Student: Which surface of the target, a DsrE family protein from Reinekea, does this 93-residue minibinder cover?

Target sequence: MQCNKVFAILSFALTAAVSAENLSPGIVTTSPYVAQIEAHTATELDHILQRVDSILKEEQSYSVSSPVALVLHGAEIQAFLKSNYQQNQALVDLAAKLDAYNAVEIQVCETWMRLNGVDHSQLPPFISTVPYGPAAEAALVDQGYEYF

Starting binder: MSKEELEEIIEELIEELEDEEDEELKKKVEELKKALEEVKKGGSKEALRRLYKVIDIIVFYFMPPDKQWELPGGGTVSRDEFLKRAKKAVEEQ

Here is the predicted structure of the unmutated complex.
Amino acid sequence: MQCNKVFAILSFALTAAVSAENLSPGIVTTSPYVAQIEAHTATELDHILQRVDSILKEEQSYSVSSPVALVLHGAEIQAFLKSNYQQNQALVDLAAKLDAYNAVEIQVCETWMRLNGVDHSQLPPFISTVPYGPAAEAALVDQGYEYF
Amino acid sequence: MSKEELEEIIEELIEELEDEEDEELKKKVEELKKALEEVKKGGSKEALRRLYKVIDIIVFYFMPPDKQWELPGGGTVSRDEFLKRAKKAVEEQ
Repeated sequence: MQCNKVFAILSFALTAAVSAENLSPGIVTTSPYVAQIEAHTATELDHILQRVDSILKEEQSYSVSSPVALVLHGAEIQAFLKSNYQQNQALVDLAAKLDAYNAVEIQVCETWMRLNGVDHSQLPPFISTVPYGPAAEAALVDQGYEYF
Repeated sequence: MSKEELEEIIEELIEELEDEEDEELKKKVEELKKALEEVKKGGSKEALRRLYKVIDIIVFYFMPPDKQWELPGGGTVSRDEFLKRAKKAVEEQ
């Protein structure tokens, strides 16, 4: 399903000055991003967050103006549980930082939560939820999100 | 909630926590103090973001979930409502 919007091939006018003419010199409209998460482990999640953090540290004019969406639907969600903070402090603190800078939007699968006996009160308030993670991710891609 | 109201609440929080012996909480309280000082010196939106990040961690991970938060001017709010108002105060600056 990925970016197979064949329309990109026909965008001979997409370099059209339209997008450049109406923006200030320091601001560029970019595609929104969604993280590609395959293993759904805390290690994979940490790697993704570190990539976002690296971009944030390098940018004085943050050209990625929308947060990177992260749709979590596996065991990596456990890292955010209040009861697991001791073991996951660095990961959680990094996520909280990136949320505060609007660099990420972390979404958690309600289906996973229900199957694992987790309610929202066990997760920090910077986490939002979606009914079914795989469908939410697919919908973002269908809306034009690019994989990060 | 205004920026000034948030600052007042956080000053009281720091006083409440200054005698805690948990080493990780002590580190967060020091981080909180530094972020608050930056904000009080006419801080940028980035300073407010750093302040909110530390508040979020301390309040959610280190404090009782049923603590009621007293607002300047009276009244109390739940933890989740306090954090929501704090985030909004940051975003509206």

Tutor: It covers a helical stretch of the target from Y85 to Y101, along with loop residues K82 and P124 to P125, mostly using its own third helix. Nothing here is measured: the structures and all effects on binding are computed.

Student: How do D to I at position 56 and F to M at position 60 fare?

Tutor: The pair is predicted to be deleterious. Both sit in binder helix 3. I56 gains packing against target F126, but M60 loses the contacts F60 makes with K82 and P125, including a backbone hydrogen bond. A flexible chain may cover this patch less well than a ring.

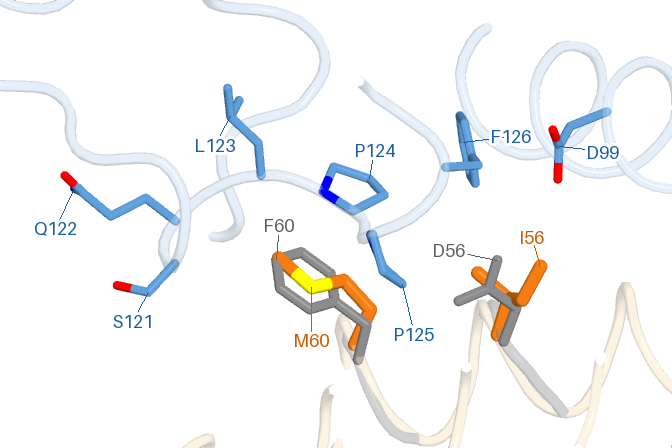
D to I at position 56 and F to M at position 60 near target P124, P125 and F126, with old side chains gray, new ones orange and target residues blue. Each close-up shows one of several predicted models, with close polar atoms joined by dashes; the text counts only contacts that most of the models share.

Student: What about K to R at position 28 with E to Q at position 46?

Tutor: Together they are predicted to be damaging. In helix 2, R28 keeps the salt bridge to target D93 and adds a hydrogen bond to Y85, while Q46 in helix 3 settles against target Y101. These gains don't explain the decline.

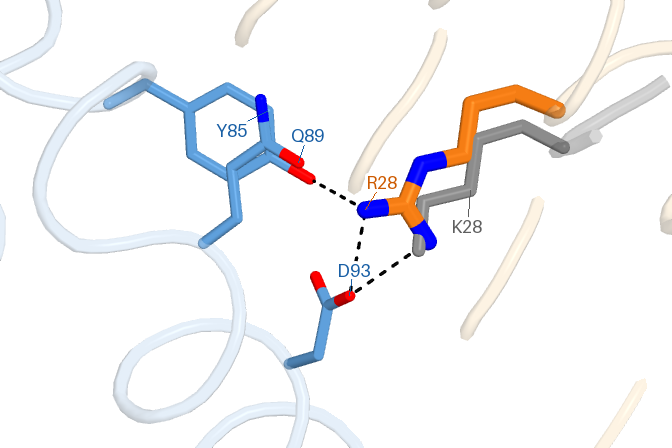
K to R at position 28, with target Y85, Q89 and D93.

Student: And E to Q at position 46 with R to G at position 50?

Tutor: That round is predicted to be neutral, so the parent, our best design so far, stays. Q46 again meets target Y101, while glycine gives up the hydrogen bond from R50 to that tyrosine. Either the bond matters little or the effects cancel.

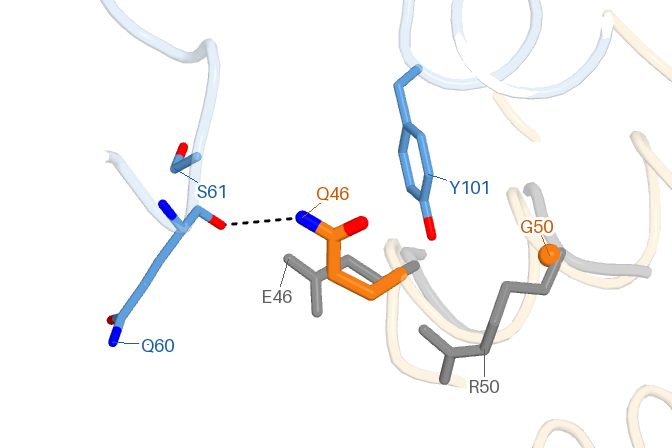
E to Q at position 46 and R to G at position 50, near target Y101.

Student: What comes of K to M at position 28 and K to E at position 53?

Tutor: They are predicted to be severely damaging, leaving no reliable placement for the binder. In the parent, K28 pairs with target D93, and K53 in helix 3 lies against D93, A96 and K97. Removing both positive charges and putting an acid near D93 plausibly creates repulsion.

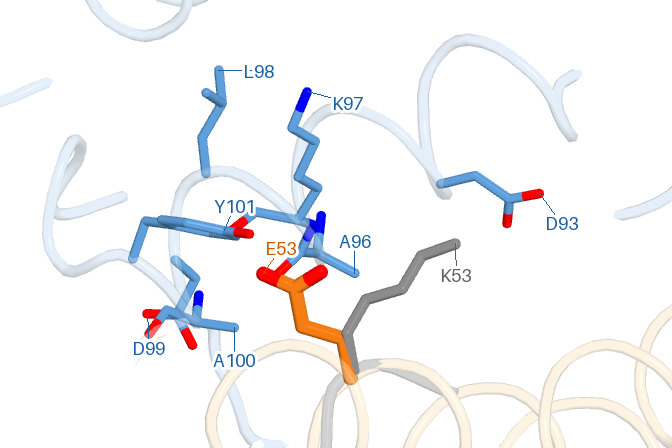
K to E at position 53, overlaid on the parent's pose beside target D93, A96 and K97.

Student: How about E to D at position 12 and K to F at position 53?

Tutor: This pair is predicted to be beneficial and becomes the parent. Position 12, in helix 1, makes no lasting target contact either way. F53 leaves target D93, keeps A96 and K97, and reaches A100. A ring suits the small nonpolar alanines and the lysine's hydrocarbon stem, making it the likelier cause, though it isn't tested alone.

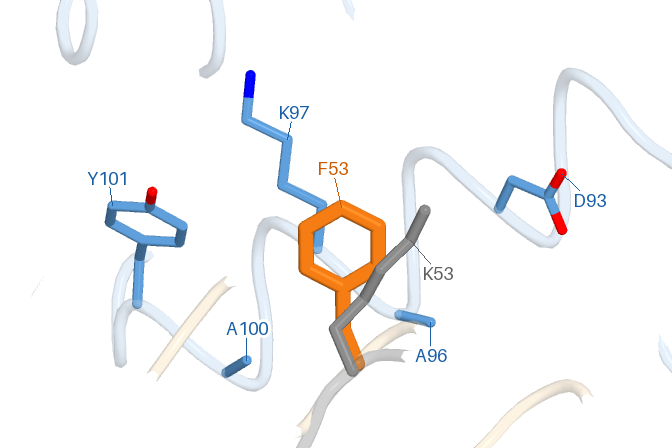
K to F at position 53, with target A96, K97 and A100.

Student: What happens with E to R at position 24 and Y to N at position 61?

Tutor: The predicted effect is strongly deleterious. In the parent, E24 in helix 2 rests on target Q89, while Y61 in helix 3 hydrogen-bonds to the F80 backbone and nestles among K82, Y85, V92 and P124. The variant adopts another pose, both new residues merely grazing the target around Y147. Asparagine is probably too small to replace the ring.

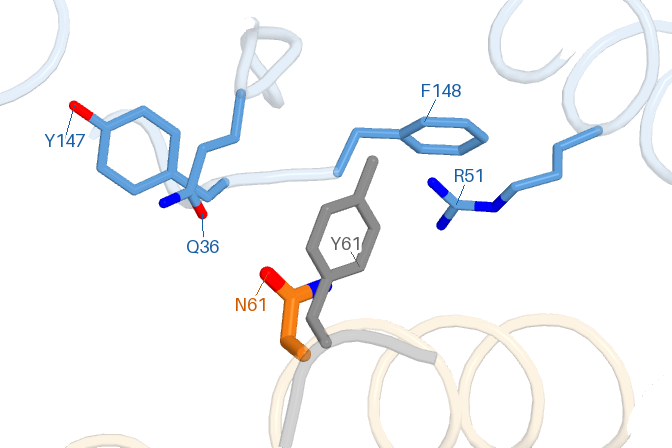
Y to N at position 61, with the old binder overlaid on the new pose near target Q36, Y147 and F148.

Student: And Y to F at position 61 with M to I at position 63?

Tutor: These are predicted to be damaging. F61 retains the ring's packing but, lacking a hydroxyl, loses the bond to target F80. In the following loop, I63 loses the backbone hydrogen bond that M63 makes to target K82. Binder I57 and F60 also shed contacts, so either substitution may loosen the region.

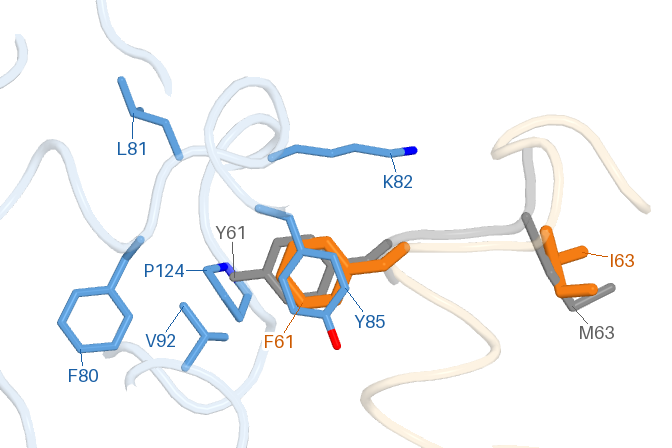
Y to F at position 61 and M to I at position 63, with target F80, K82 and Y85.

Student: What do D to W at position 56 and F to L at position 60 do?

Tutor: They are predicted to be highly deleterious, and no dependable pose emerges. Replacing D56 removes an acid close to target D99, but tryptophan may be too bulky there. Leucine may also be too small to span target K82 and S121 to P125 as F60 does.

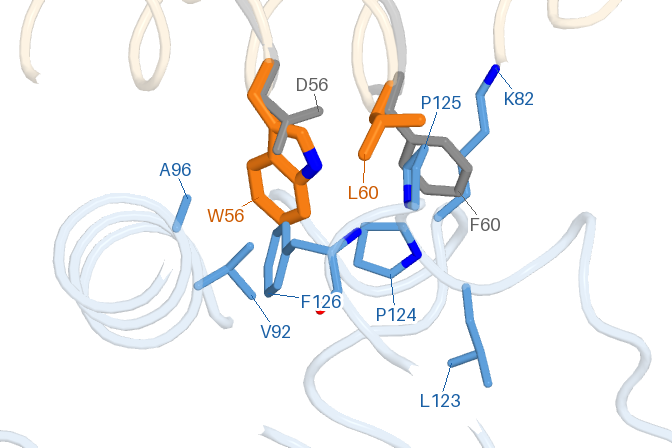
D to W at position 56 and F to L at position 60, overlaid on the parent's pose near target K82, P125 and F126.

Student: How do R to I at position 49 and K to R at position 87 turn out?

Tutor: The combination is predicted to be advantageous, and both carry forward. I49 in helix 3 lies on target A100 and Y101 as arginine does, but without a charge, while binder E46 leaves Y101. R87 in helix 4 keeps the salt bridge to target D99 and adds a hydrogen bond to its backbone, which suits arginine's branched tip. Either could supply the gain.

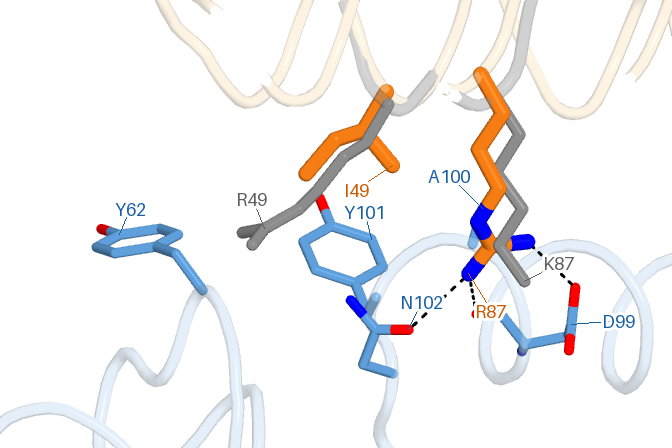
R to I at position 49 and K to R at position 87, with target D99, A100 and Y101.

Student: What about V to A at position 39 and E to K at position 46?

Tutor: These are predicted to be tolerated, without gain, so the parent stands. Position 39 in helix 2 has no stable target contact before or after. Position 46 leans on target Y62 with either charge, suggesting that charge matters little there.

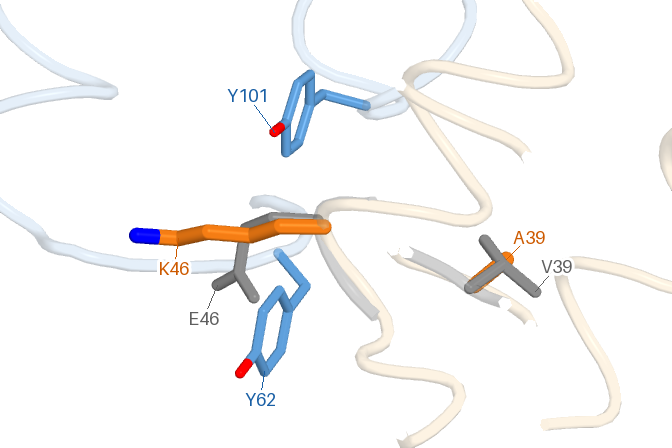
V to A at position 39 and E to K at position 46, with target Y62 and Y101.

Student: And K to Q at position 28 with F to M at position 53?

Tutor: Their predicted effect is heavily damaging. Q28 trades the salt bridge to target D93 for a hydrogen bond to Y85. M53 keeps A96 and K97 but loses A100. Both charge pairing and nonpolar coverage diminish, and their shares can't be separated.

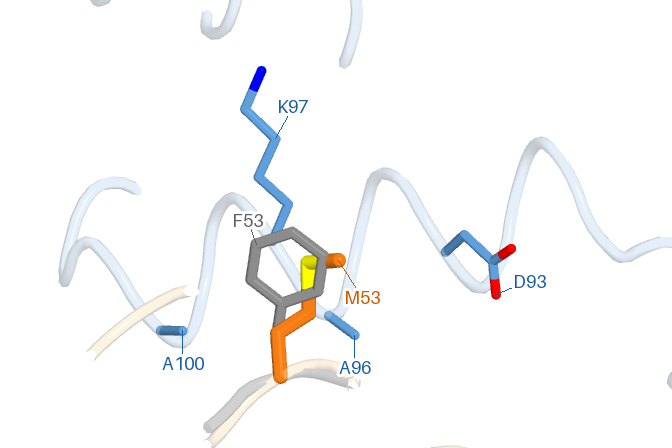
F to M at position 53, with target A96, K97 and A100.

Student: What follows from I to K at position 57 and Y to F at position 61?

Tutor: This round is predicted to be severely deleterious, with no trustworthy pose. The parent's I57, in helix 3, sits against target Y85 and A96, where lysine would probably bury a charge. F61 again lacks the hydroxyl for bonding to target F80.

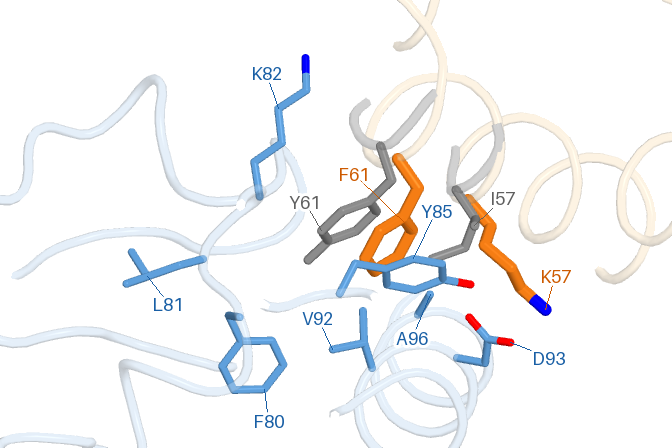
I to K at position 57 and Y to F at position 61, overlaid on the parent's pose near target F80, Y85 and A96.

Student: How about Y to L at position 52 and Y to D at position 61?

Tutor: They are predicted to be very damaging, and the binder's placement becomes uncertain. Y52 in helix 3 only brushes target A100. D61 is the likelier culprit, since it puts a short, charged group where a ring meets target Y85, V92 and P124.

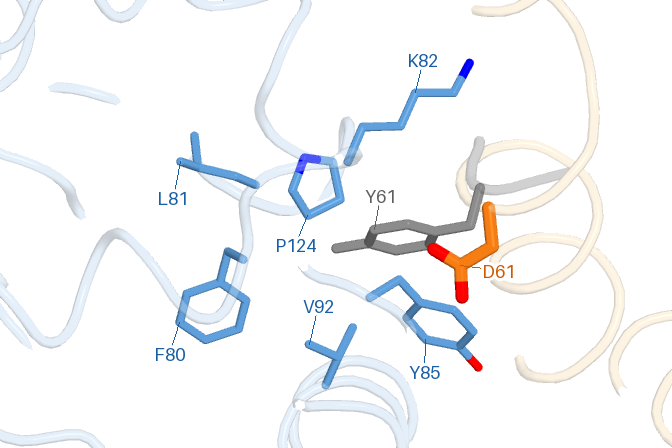
Y to D at position 61, overlaid on the parent's pose among target F80, Y85, V92 and P124.

Student: What of F to K at position 53 and R to K at position 87?

Tutor: Restoring both lysines is predicted to be strongly deleterious. K53 loses target A100, and K87 keeps the D99 salt bridge but loses the backbone bond. Binder D12 and I49 remain, so they apparently can't sustain the earlier gains by themselves.

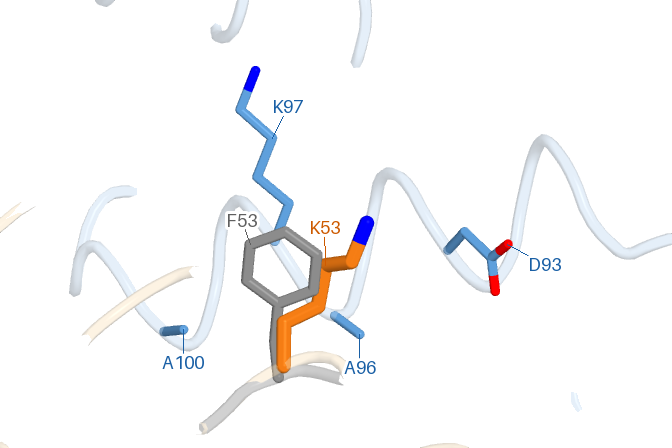
F to K at position 53, with target A96, K97 and A100.

Student: And F to M at position 60 with R to M at position 87?

Tutor: These are predicted to be severely damaging, yielding no credible pose. M87 cannot form a salt bridge with target D99, and M60 removes the ring spanning K82 and the proline loop, so two attachments probably weaken at once.

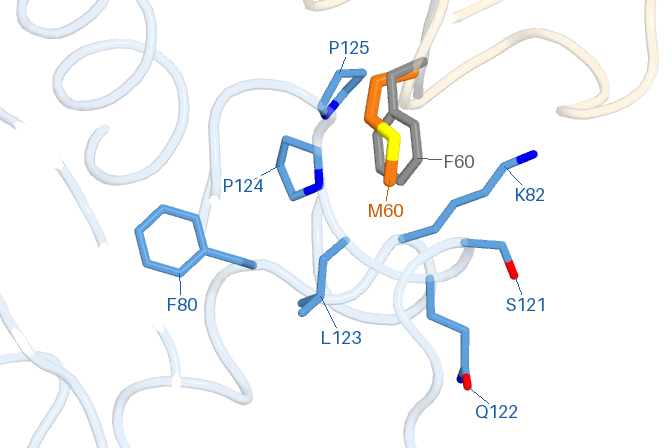
F to M at position 60, overlaid on the parent's pose near target K82, P124 and P125.

Student: Which design is best overall?

Tutor: The one carrying E to D at position 12, R to I at position 49, K to F at position 53 and K to R at position 87. It is predicted to bind far better than the start, with a confidently modelled interface.

Final binder: MSKEELEEIIEDLIEELEDEEDEELKKKVEELKKALEEVKKGGSKEALIRLYFVIDIIVFYFMPPDKQWELPGGGTVSRDEFLKRARKAVEEQ

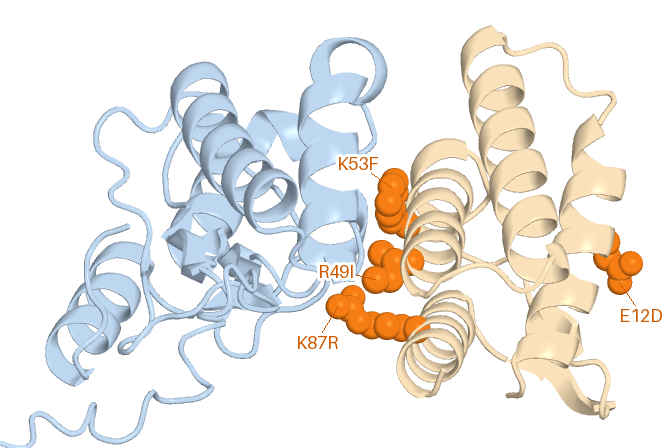
The whole final complex, with the target pale blue, the binder pale orange and side chains that differ from the start as orange spheres.

Student: What does this target want from a binder?

Tutor: The predictions favor a nonpolar face on binder helix 3: F53 over target A96, K97 and A100, I57 against Y85 and A96, F60 across K82 and the proline loop, and Y61 supplying both a ring and a bond to the F80 backbone. Beside these, they favor keeping M63 at target K82, K28 paired with D93 and R87 with D99. Binder positions 39, 46 and 50 appear more forgiving.

Because substitutions come in pairs, these individual preferences are inferences. The predictions argue against replacing the rings at 53, 60 or 61, placing charges at 53, 57 or 61, or giving up either salt bridge.